The target is carnitine operon protein CaiE from Burkholderiales.

Target sequence, possibly a single domain: MTCYELSGKRPCIDASSFVHESAVLIGDVHIGPGCYIGPCASLRGDFGRIEVGAGSNIQDCCVLHVAHGEFCRLEINSHIGHGAIVHGAHIGRDAMIGMNAVVMDGVEVGDTAIVGACAFLAGGATYSARHARNWSACARRTRAHAE

Starting antibody Fv, numbered sequentially along each chain: VH: EVQLVQSGAEVKKPGASVKVSCKASGYTSLTYGIYWVRQAPGQGLEWIGEINALFDEKNFNEKFKSRATLTVDTSTSTAYLELSSLRSEDTAVYYCARETFRFYWGQGTLVTVSS VL: DIQMTQSPSSLSASVGDRVTITCKASQNIDGYLAWFQQKPGKAPKGLIRSSSYLYSGVPSRFSGSGSGTDFTLTISSLQPEDFATYYCQQYYSDVKTFGQGTKVEIK

Backbone model:
């Protein structure tokens, strides 16, 4: 893995976690025990803090980032699907973020919630297991029309 | 909907200890972002400390560091503040709070320290 | 510890007035500043974090600005429900500190 220190902060990775050599971790990034960080994932804690809870799985080409003074937090056993973008959000315990989903600032995804592939989660929204959506972000209007 | 429900009021003698509980309900996990704050009668807010149980990280106001213990029981979604060697100056309302994108506060717990 | 000093300590204003509260840090805290509102007998409520970012559900008449050491909370058009005490808080250091508070009274 490629780790970079920024502003006196450097990634802190539990020894039991796997971080692929092509993943890039920058600044204030904390990886708990038993995590998987896939190829080409980008975790950038340069403006704010990124926290990845124990047993979490971040698939290839994911982007985790956060605005100044903010945080991006993944609870225990969260799953971030291939190519997903999680920007300044909270992902609940055992929650599942679908491939290529876009999770915007201030979104809270509840414990055990399942977010569909290509879904777009608008900033500030809360999604519980009961409100989980299988929406395609690139086809949100089209998906609603088709159903 | 997230609620933080704190334990009831306590009356203690100087030198005793108190343990205030803060139980979360709703869909939230209490693994991170738990603040403890107090407010003496007629006074402003005083930060006691915080706990992030996800990474076993705790930070304390130096004033309380030797007397305060912060814990989280994730199986019951309950956070605890224990304050030992109580003095009359510790009489205050004690709040727990959880910072997410919605800042949630408990209702407060009055702790009265008197002989 | 980083000391936070608020001005004024209290003020009186009419409904509809523009109200400005300032907060000064004893050292550079970048943009790591939050504002809280507390009504009598109630727990505090988060208003702003990161100097200028409103918490969910906070009315848009509230705004924050500043960086470094000087910060401002503005209420663009004061409402009767805005009667409260307002606190700034820095979270730049591991030890967080509050300002002493600013009491806003409605005339």
């Amino acid at each position: 893995m490629t780790c970079y220190e920024l502003s006196g902060k450097r990634p802190c990775i539990d020894a039991s976690s796997f971080v692929h050599e092509s993943a890039v971790l920058i600044g204030d990034v904390h990886i708990g025990p038993g995590c998987y960080i896939g190829p080409c994932a980008s975790l950038r804690g340069d403006f704010g803090r990124i926290e990845v809870g124990a047993g979490s799985n971040i698939q290839d080409c994911c982007v985790l980032h956060v605005a100044h003074g903010e945080f991006c937090r993944l609870e225990i056993n969260s799953h971030i699907g291939h190519g997903a973008i999680v920007h300044g959000a909270h992902i609940g315990r055992d929650a599942m973020i679908g491939m290529n989903a876009v999770v915007m600032d201030g979104v809270e995804v509840g414990d055990t919630a399942i977010v569909g592939a290509c879904a777009f989660l608008a900033g500030g929204a809360t999604y519980s297991a009961r409100h989980a959506r299988n929406w395609s972000a690139c086809a949100r209007r089209t998906r609603a029309h088709a159903e | 909907e997230v609620q933080l429900v704190q334990s009831g009021a306590e009356v203690k003698k100087p030198g005793a200890s108190v343990k205030v509980s803060c139980k979360a309900s709703g869909y939230t996990s209490l693994t991170y972002g738990i603040y403890w704050v107090r407010q003496a009668p007629g006074q402003g807010l005083e930060w006691i400390g915080e706990i992030n149980a996800l990474f076993d990280e705790k930070n304390f106001n130096e004033k309380f560091k030797s007397r305060a213990t912060l814990t989280v029981d994730t199986s019951t979604s309950t956070a605890y503040l224990e304050l030992s060697s109580l003095r009359s100056e510790d009489t205050a309302v004690y709040y727990c709070a959880r910072e997410t994108f919605r800042f949630y506060w408990g209702q407060g717990t009055l702790v009265t320290v008197s002989s | 510890d980083i000391q936070m000093t608020q001005s004024p300590s209290s003020l009186s204003a009419s409904v509809g007035d523009r109200v400005t509260i300032t907060c000064k840090a004893s050292q550079n805290i970048d943009g790591y500043l939050a504002w809280f509102q507390q009504k009598p007998g109630k727990a505090p409520k988060g208003l702003i974090r990161s100097s200028s970012y409103l918490y969910s559900g906070v009315p848009s008449r509230f705004s924050g600005s500043g960086s470094g050491t000087d910060f401002t909370l503005t209420i663009s058009s004061l409402q009767p429900e805005d009667f409260a005490t307002y606190y700034c808080q820095q979270y730049y250091s591991d030890v967080k500190t509050f300002g002493q508070g600013t009491k806003v009274e409605i005339k």

Nothing here rests on binding measurements; every structure and outcome is a prediction.

## Mutant 1

Heavy-chain Y104W with light-chain S50E is predicted to weaken binding. Tyr104 only grazes target Glu108, while Ser50 hydrogen-bonds to target Glu70 and the backbone of His68 and Gly69. The mutant cannot be placed reliably, but a glutamate beside Glu70 could be repelled.

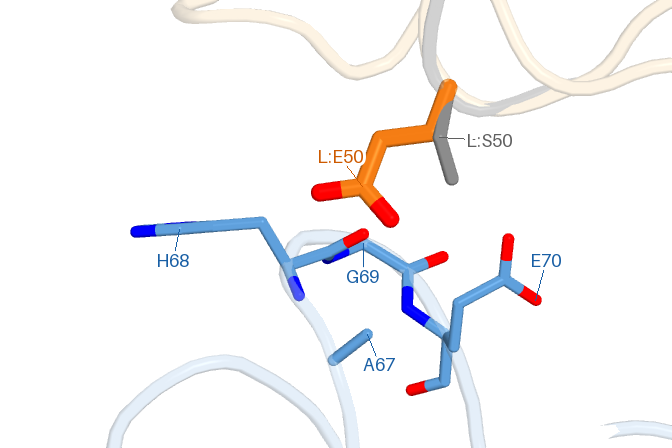
Light-chain S50E laid onto the earlier pose by target His68, Gly69 and Glu70, with the old side chain gray, the new orange and the target blue. Here and below, any dashes link polar atoms that lie close in one sampled model; some don't hold up in repeat predictions, and the text doesn't count them.

## Mutant 2

With heavy-chain L54N and F55N, computed binding goes down. In CDR-H2, Leu54 rests on target Gly53 and Ile76, and Phe55 on target His30, Ile31 and Glu51. No dependable pose emerges; small polar amides probably replace this hydrophobic cover poorly.

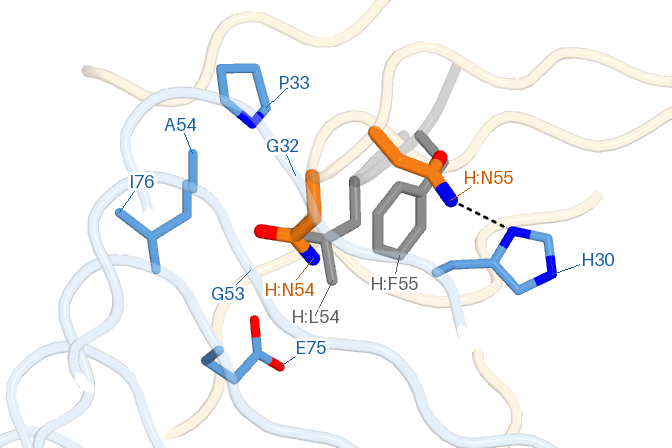
Heavy-chain L54N and F55N near target His30, Gly53 and Ile76.

## Mutant 3

The heavy-chain S29H and F101M mutant is less likely to bind, by the model. Ser29 is peripheral, whereas Phe101 in CDR-H3 lies against target Gly88, Ala89, His90 and Gly106. The new pose is uncertain, though methionine may lose the ring's packing without adding a compensating bond.

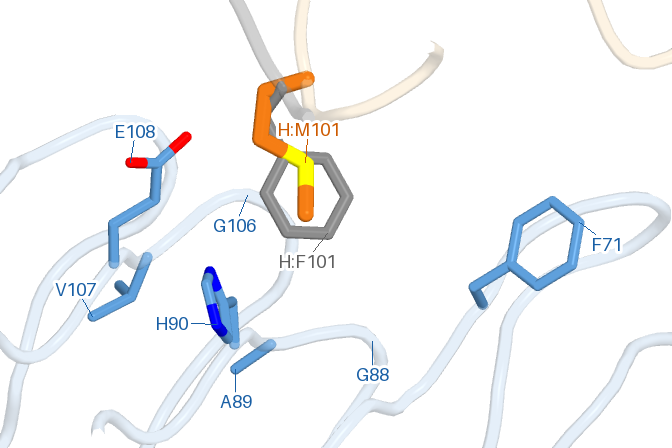
Heavy-chain F101M near target Gly88, His90 and Gly106.

## Mutant 4

Combining heavy-chain Y27K and F101L is predicted to impair binding. Tyr27 in CDR-H1 hydrogen-bonds to target Glu108 and touches Gly110 and Thr126. Both it and Phe101 give up aromatic rings, and without a reliable pose neither loss can be singled out.

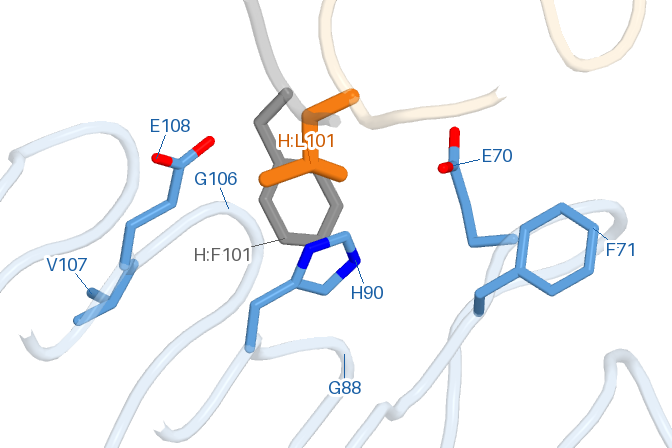
Heavy-chain F101L near target Gly88, His90 and Gly106.

## Mutant 5

Heavy-chain L54E plus F101N is inferior by the score. Two hydrophobic contact residues turn polar, and the model finds no convincing placement. Glutamate may also be unwelcome on a target face that already carries Glu51 and Glu75.

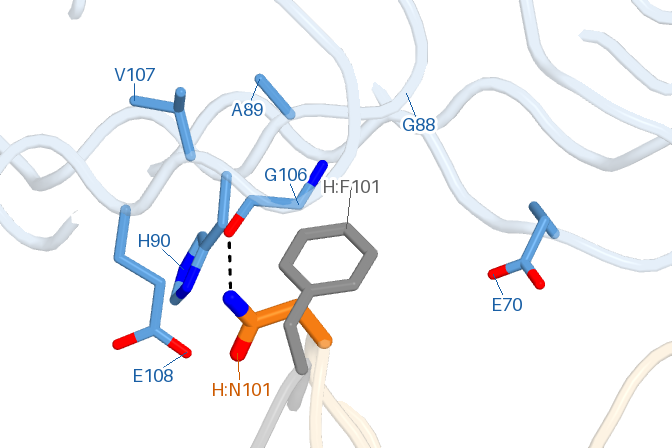
Heavy-chain F101N near target Gly88, Ala89 and His90.

## Mutant 6

After heavy-chain T31N and F101H, computed binding goes down. Thr31 in CDR-H1 touches and hydrogen-bonds to target Glu75. Asparagine can also donate a hydrogen bond, and histidine keeps a ring at 101, but the pose is too uncertain to show whether either helps.

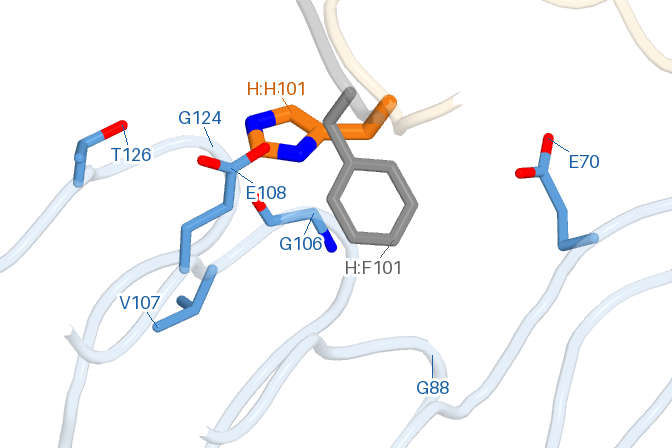
Heavy-chain F101H near target Gly88, Gly106 and Glu108.

## Mutant 7

Pairing heavy-chain T100R with F101H is predicted to weaken binding. Thr100 sits against target His90 and hydrogen-bonds to Glu108, a fit that a long arginine might disrupt. Again there is no trustworthy pose, so the starting antibody remains the working design.

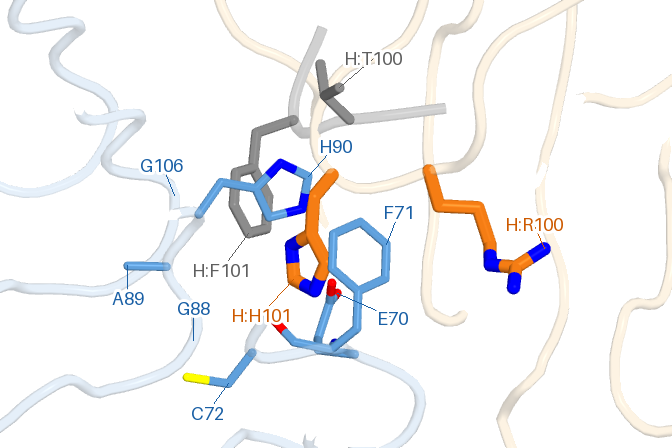
Heavy-chain T100R and F101H laid onto the earlier pose near target Glu70, Gly88 and His90.

## Mutant 8

Heavy-chain T31L with light-chain S50N is predicted to improve binding, and both mutations enter the working design. Leu31 gives up the hydrogen bond to target Glu75 but packs against both Glu75 and Ile76. Asn50 keeps the bond to the target His68 backbone and drops those to Gly69 and Glu70. Added hydrophobic contact may outweigh the lost bonds, though neither mutation is tested alone.

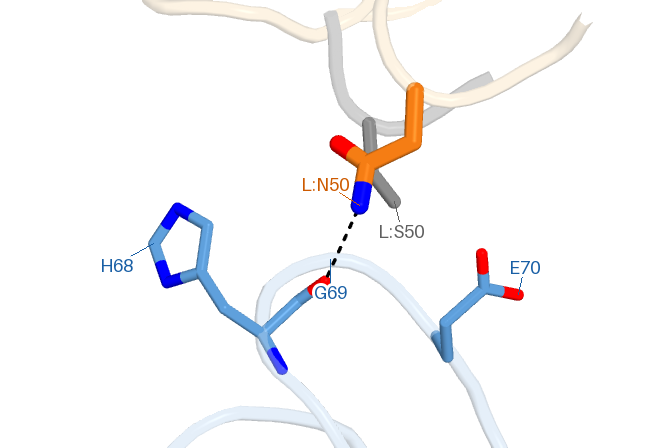
Light-chain S50N beside target His68, Gly69 and Glu70.

## Mutant 9

Heavy-chain N52L and K58E make the antibody far less likely to bind, by the model. Asn52 hydrogen-bonds to target Glu51, which a leucine side chain cannot do, while Lys58 has no lasting contact. The mutant has no reliable pose, but leaving Glu51 without this partner is a plausible cost.

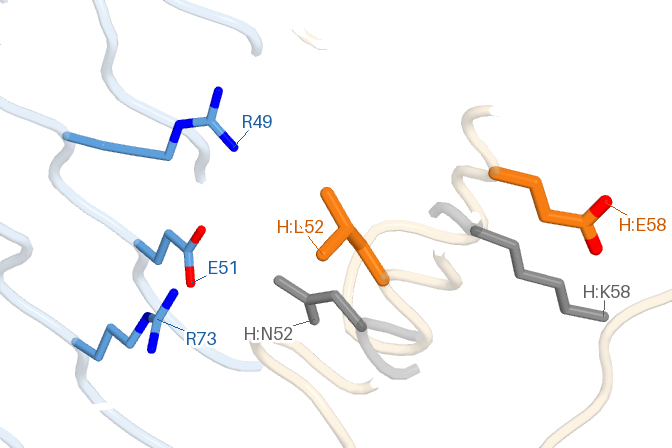
Heavy-chain N52L and K58E with target Arg49, Glu51 and Arg73.

## Mutant 10

Heavy-chain Y27I with light-chain R49Q is inferior by the score. Where Tyr27 now only brushes the target, Ile27 contacts Gly110, Thr126 and Ser128 and bonds backbone to backbone with Asp111. Gln49, in the framework, still touches target Glu70 but loses the arginine's salt bridge, which may matter more than those gains.

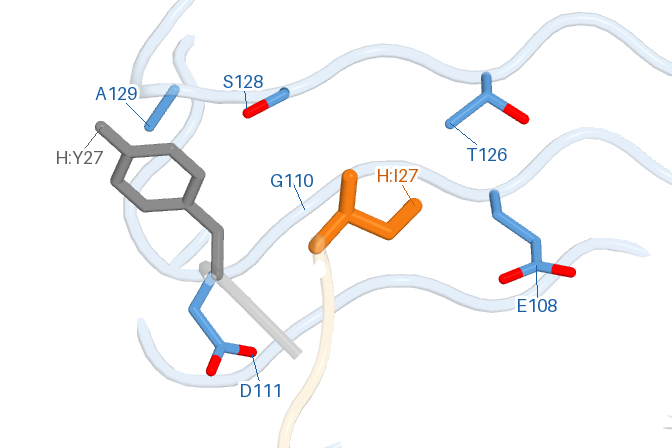
Heavy-chain Y27I near target Gly110, Asp111, Thr126 and Ser128.

## Mutant 11

With heavy-chain T28Y and light-chain D30Y, computed binding goes up, and both are carried forward. Tyr28 makes no persistent contact. In CDR-L1, Asp30 hydrogen-bonds to target His68, whereas Tyr30 lies against target Ser7 and Gly8, a loop whose small residues leave room for a ring.

The pose also shifts. Heavy-chain Phe55 gains target Gly32 and Val52, and heavy-chain Glu99 reaches target Phe71. Heavy-chain Glu57 loses its salt bridge to target Arg49 but escapes the like charge of target Glu51. The benefit may come from this whole rearrangement.

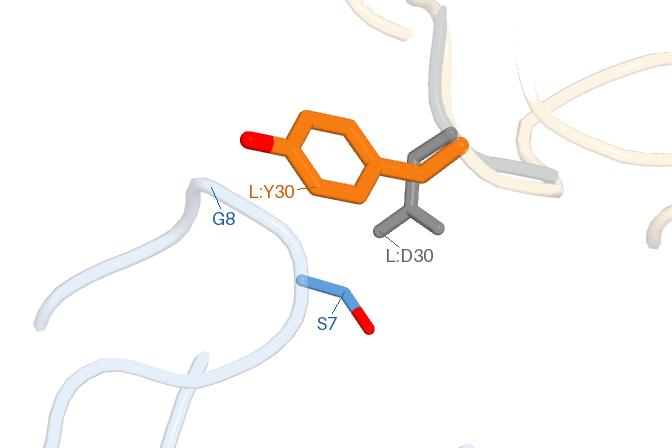
Light-chain D30Y by target Ser7 and Gly8, with the old binder laid onto the new pose.

## Mutant 12

Heavy-chain Y27I together with light-chain Y32S is predicted to weaken binding sharply. Tyr27 now rests on target Thr126 and Ser128, but Ile27 holds no steady contact. Light-chain Tyr32 covers target Ser7 and Lys9, whereas Ser32 bonds to the backbone of His68 and Gly69. The pose moves, and heavy-chain Leu54 and Phe55 lose some packing, suggesting that the tyrosines help hold the orientation.

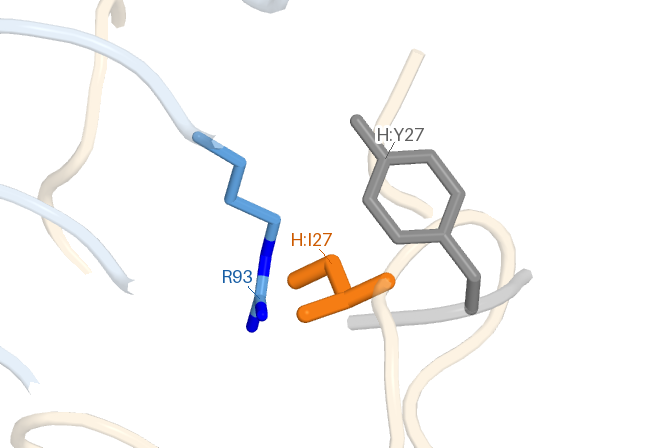
Heavy-chain Y27I with target Arg93, the old binder laid onto the new pose.

## Mutant 13

The mutant carrying heavy-chain Y28S and light-chain Y53K is far inferior by the score. Neither residue at 28 engages the target steadily. Tyr53 in CDR-L2 both contacts and hydrogen-bonds to target His68, while Lys53 forms a salt bridge with Glu70 instead. Light-chain Arg49 also loses its bond to the His68 backbone. Another charge on Glu70 seems a poor trade for the hold on His68.

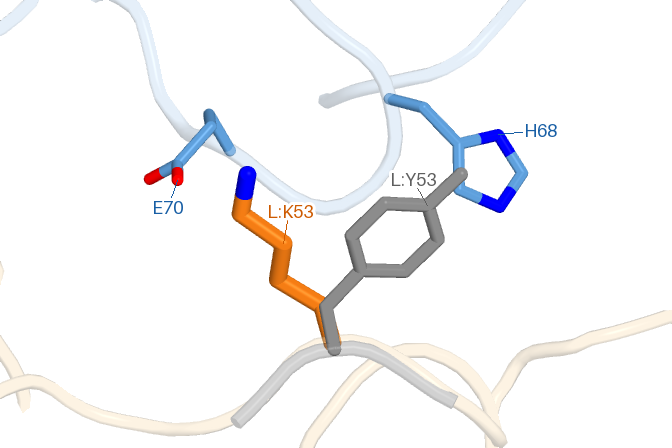
Light-chain Y53K by target His68 and Glu70, with the old binder laid onto the new pose.

## Mutant 14

Heavy-chain Y27H and L54V are predicted to impair binding. His27 keeps target Thr126, loses Ser128 and gains a hydrogen bond to Glu108. Leu54 packs against target Gly53 and Glu75, but the shorter Val54 scarcely reaches the surface. Heavy-chain Tyr32 also loses target His90, so looser packing may be the cause.

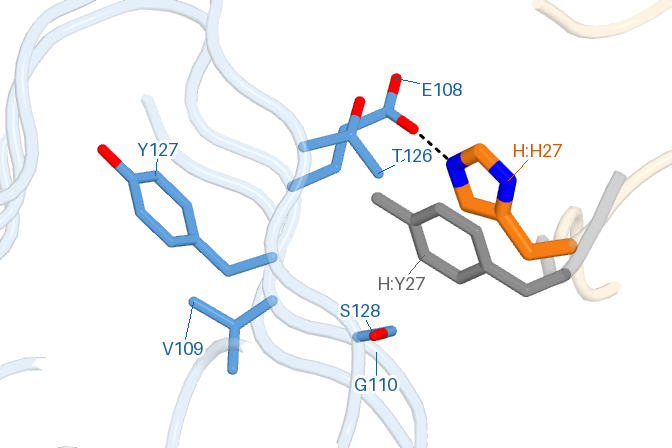
Heavy-chain Y27H near target Glu108, Thr126 and Ser128.

## Mutant 15

Computed binding goes down steeply with light-chain R49Q and Y53L. Arg49 lies along target His68, Gly69 and Glu70, with a salt bridge to Glu70, and Tyr53 hydrogen-bonds to His68. No credible pose remains, plausibly because the charge and the hydroxyl that grip this loop disappear together.

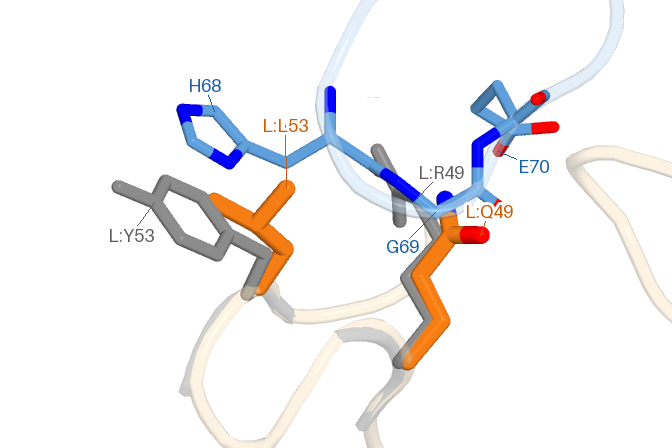
Light-chain R49Q and Y53L laid onto the earlier pose at target His68, Gly69 and Glu70.

## Mutant 16

With heavy-chain Y32S and F55Q, the antibody is much less likely to bind, by the model. Tyr32 spans target Arg73, Glu75 and His90, whereas Ser32 hardly makes contact. Phe55 covers target His30, Gly32, Glu51 and Val52, and Gln55 retains only Glu51. Heavy-chain Glu57 regains its salt bridge to target Arg49, which apparently cannot replace the broad contact of the rings.

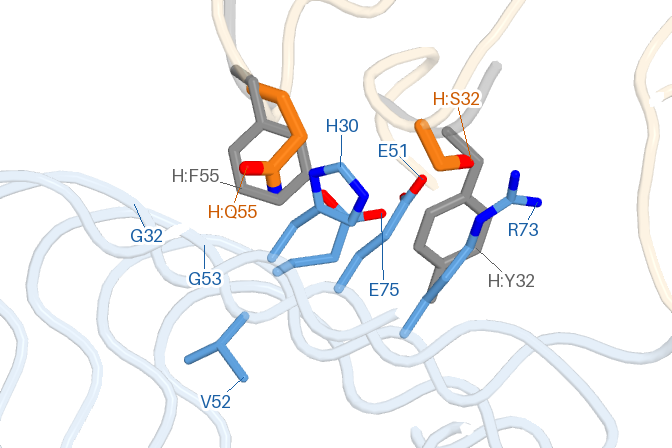
Heavy-chain Y32S and F55Q near target His30, Glu51, Arg73 and Glu75.

## Mutant 17

Heavy-chain Y28T with F101R is predicted to strengthen binding, and both are kept. Position 28 returns to threonine, still without steady contact. Phe101 lies on target Gly88, Ala89 and Gly106, whereas Arg101 reaches Glu70 and Asp105, forming a salt bridge with Glu70 and a hydrogen bond to the Gly88 backbone. A long, positive side chain suits this acidic patch, which may be what methionine, leucine, asparagine and histidine lacked. Those were tried in the starting antibody, however, and every comparison includes a second mutation.

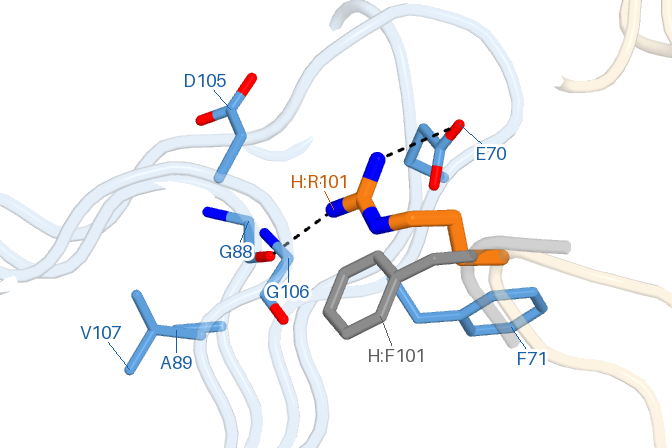
Heavy-chain F101R near target Glu70, Gly88 and Asp105.

## What the predictions favor

Mutant 17 is the best design overall. It differs from the start by heavy-chain T31L and F101R and light-chain D30Y and S50N. Its predicted binding is far better, with moderate confidence in the modelled interface.

Final sequence: VH: EVQLVQSGAEVKKPGASVKVSCKASGYTSLLYGIYWVRQAPGQGLEWIGEINALFDEKNFNEKFKSRATLTVDTSTSTAYLELSSLRSEDTAVYYCARETRRFYWGQGTLVTVSS VL: DIQMTQSPSSLSASVGDRVTITCKASQNIYGYLAWFQQKPGKAPKGLIRNSSYLYSGVPSRFSGSGSGTDFTLTISSLQPEDFATYYCQQYYSDVKTFGQGTKVEIK

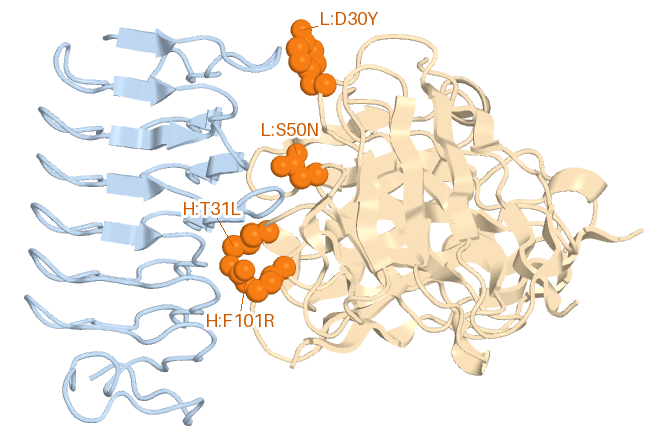
The final complex, with the target pale blue, the binder pale orange and side chains that differ from the start as orange spheres.

Because the mutations come in pairs, preferences at single positions are inferences. At the target's His68 to Glu70 loop, the predictions favor arginines at light-chain 49 and heavy-chain 101 to pair with Glu70, and light-chain Tyr53 and a neutral Asn50 against His68. At the target's Ser7 to Lys9 loop, they favor tyrosines at light-chain 30 and 32.

Across the target's strands and adjoining loops, they favor bulky heavy-chain residues: Phe55 over His30 and Val52, Leu54 on Gly53, Leu31 on Glu75, and Tyr32 across Arg73 and His90. Heavy-chain Asn52 supplies a hydrogen bond to target Glu51, and no tested replacement for heavy-chain Tyr27, near target Thr126, appears in an improved mutant.

The predictions disfavor small or polar residues at heavy-chain 32, 54 and 55, glutamate near the target's acidic residues, and loss of the charge at light-chain 49. They also disfavor giving up well-packed tyrosines at the target's loops, even when a new salt bridge or hydrogen bond forms in exchange.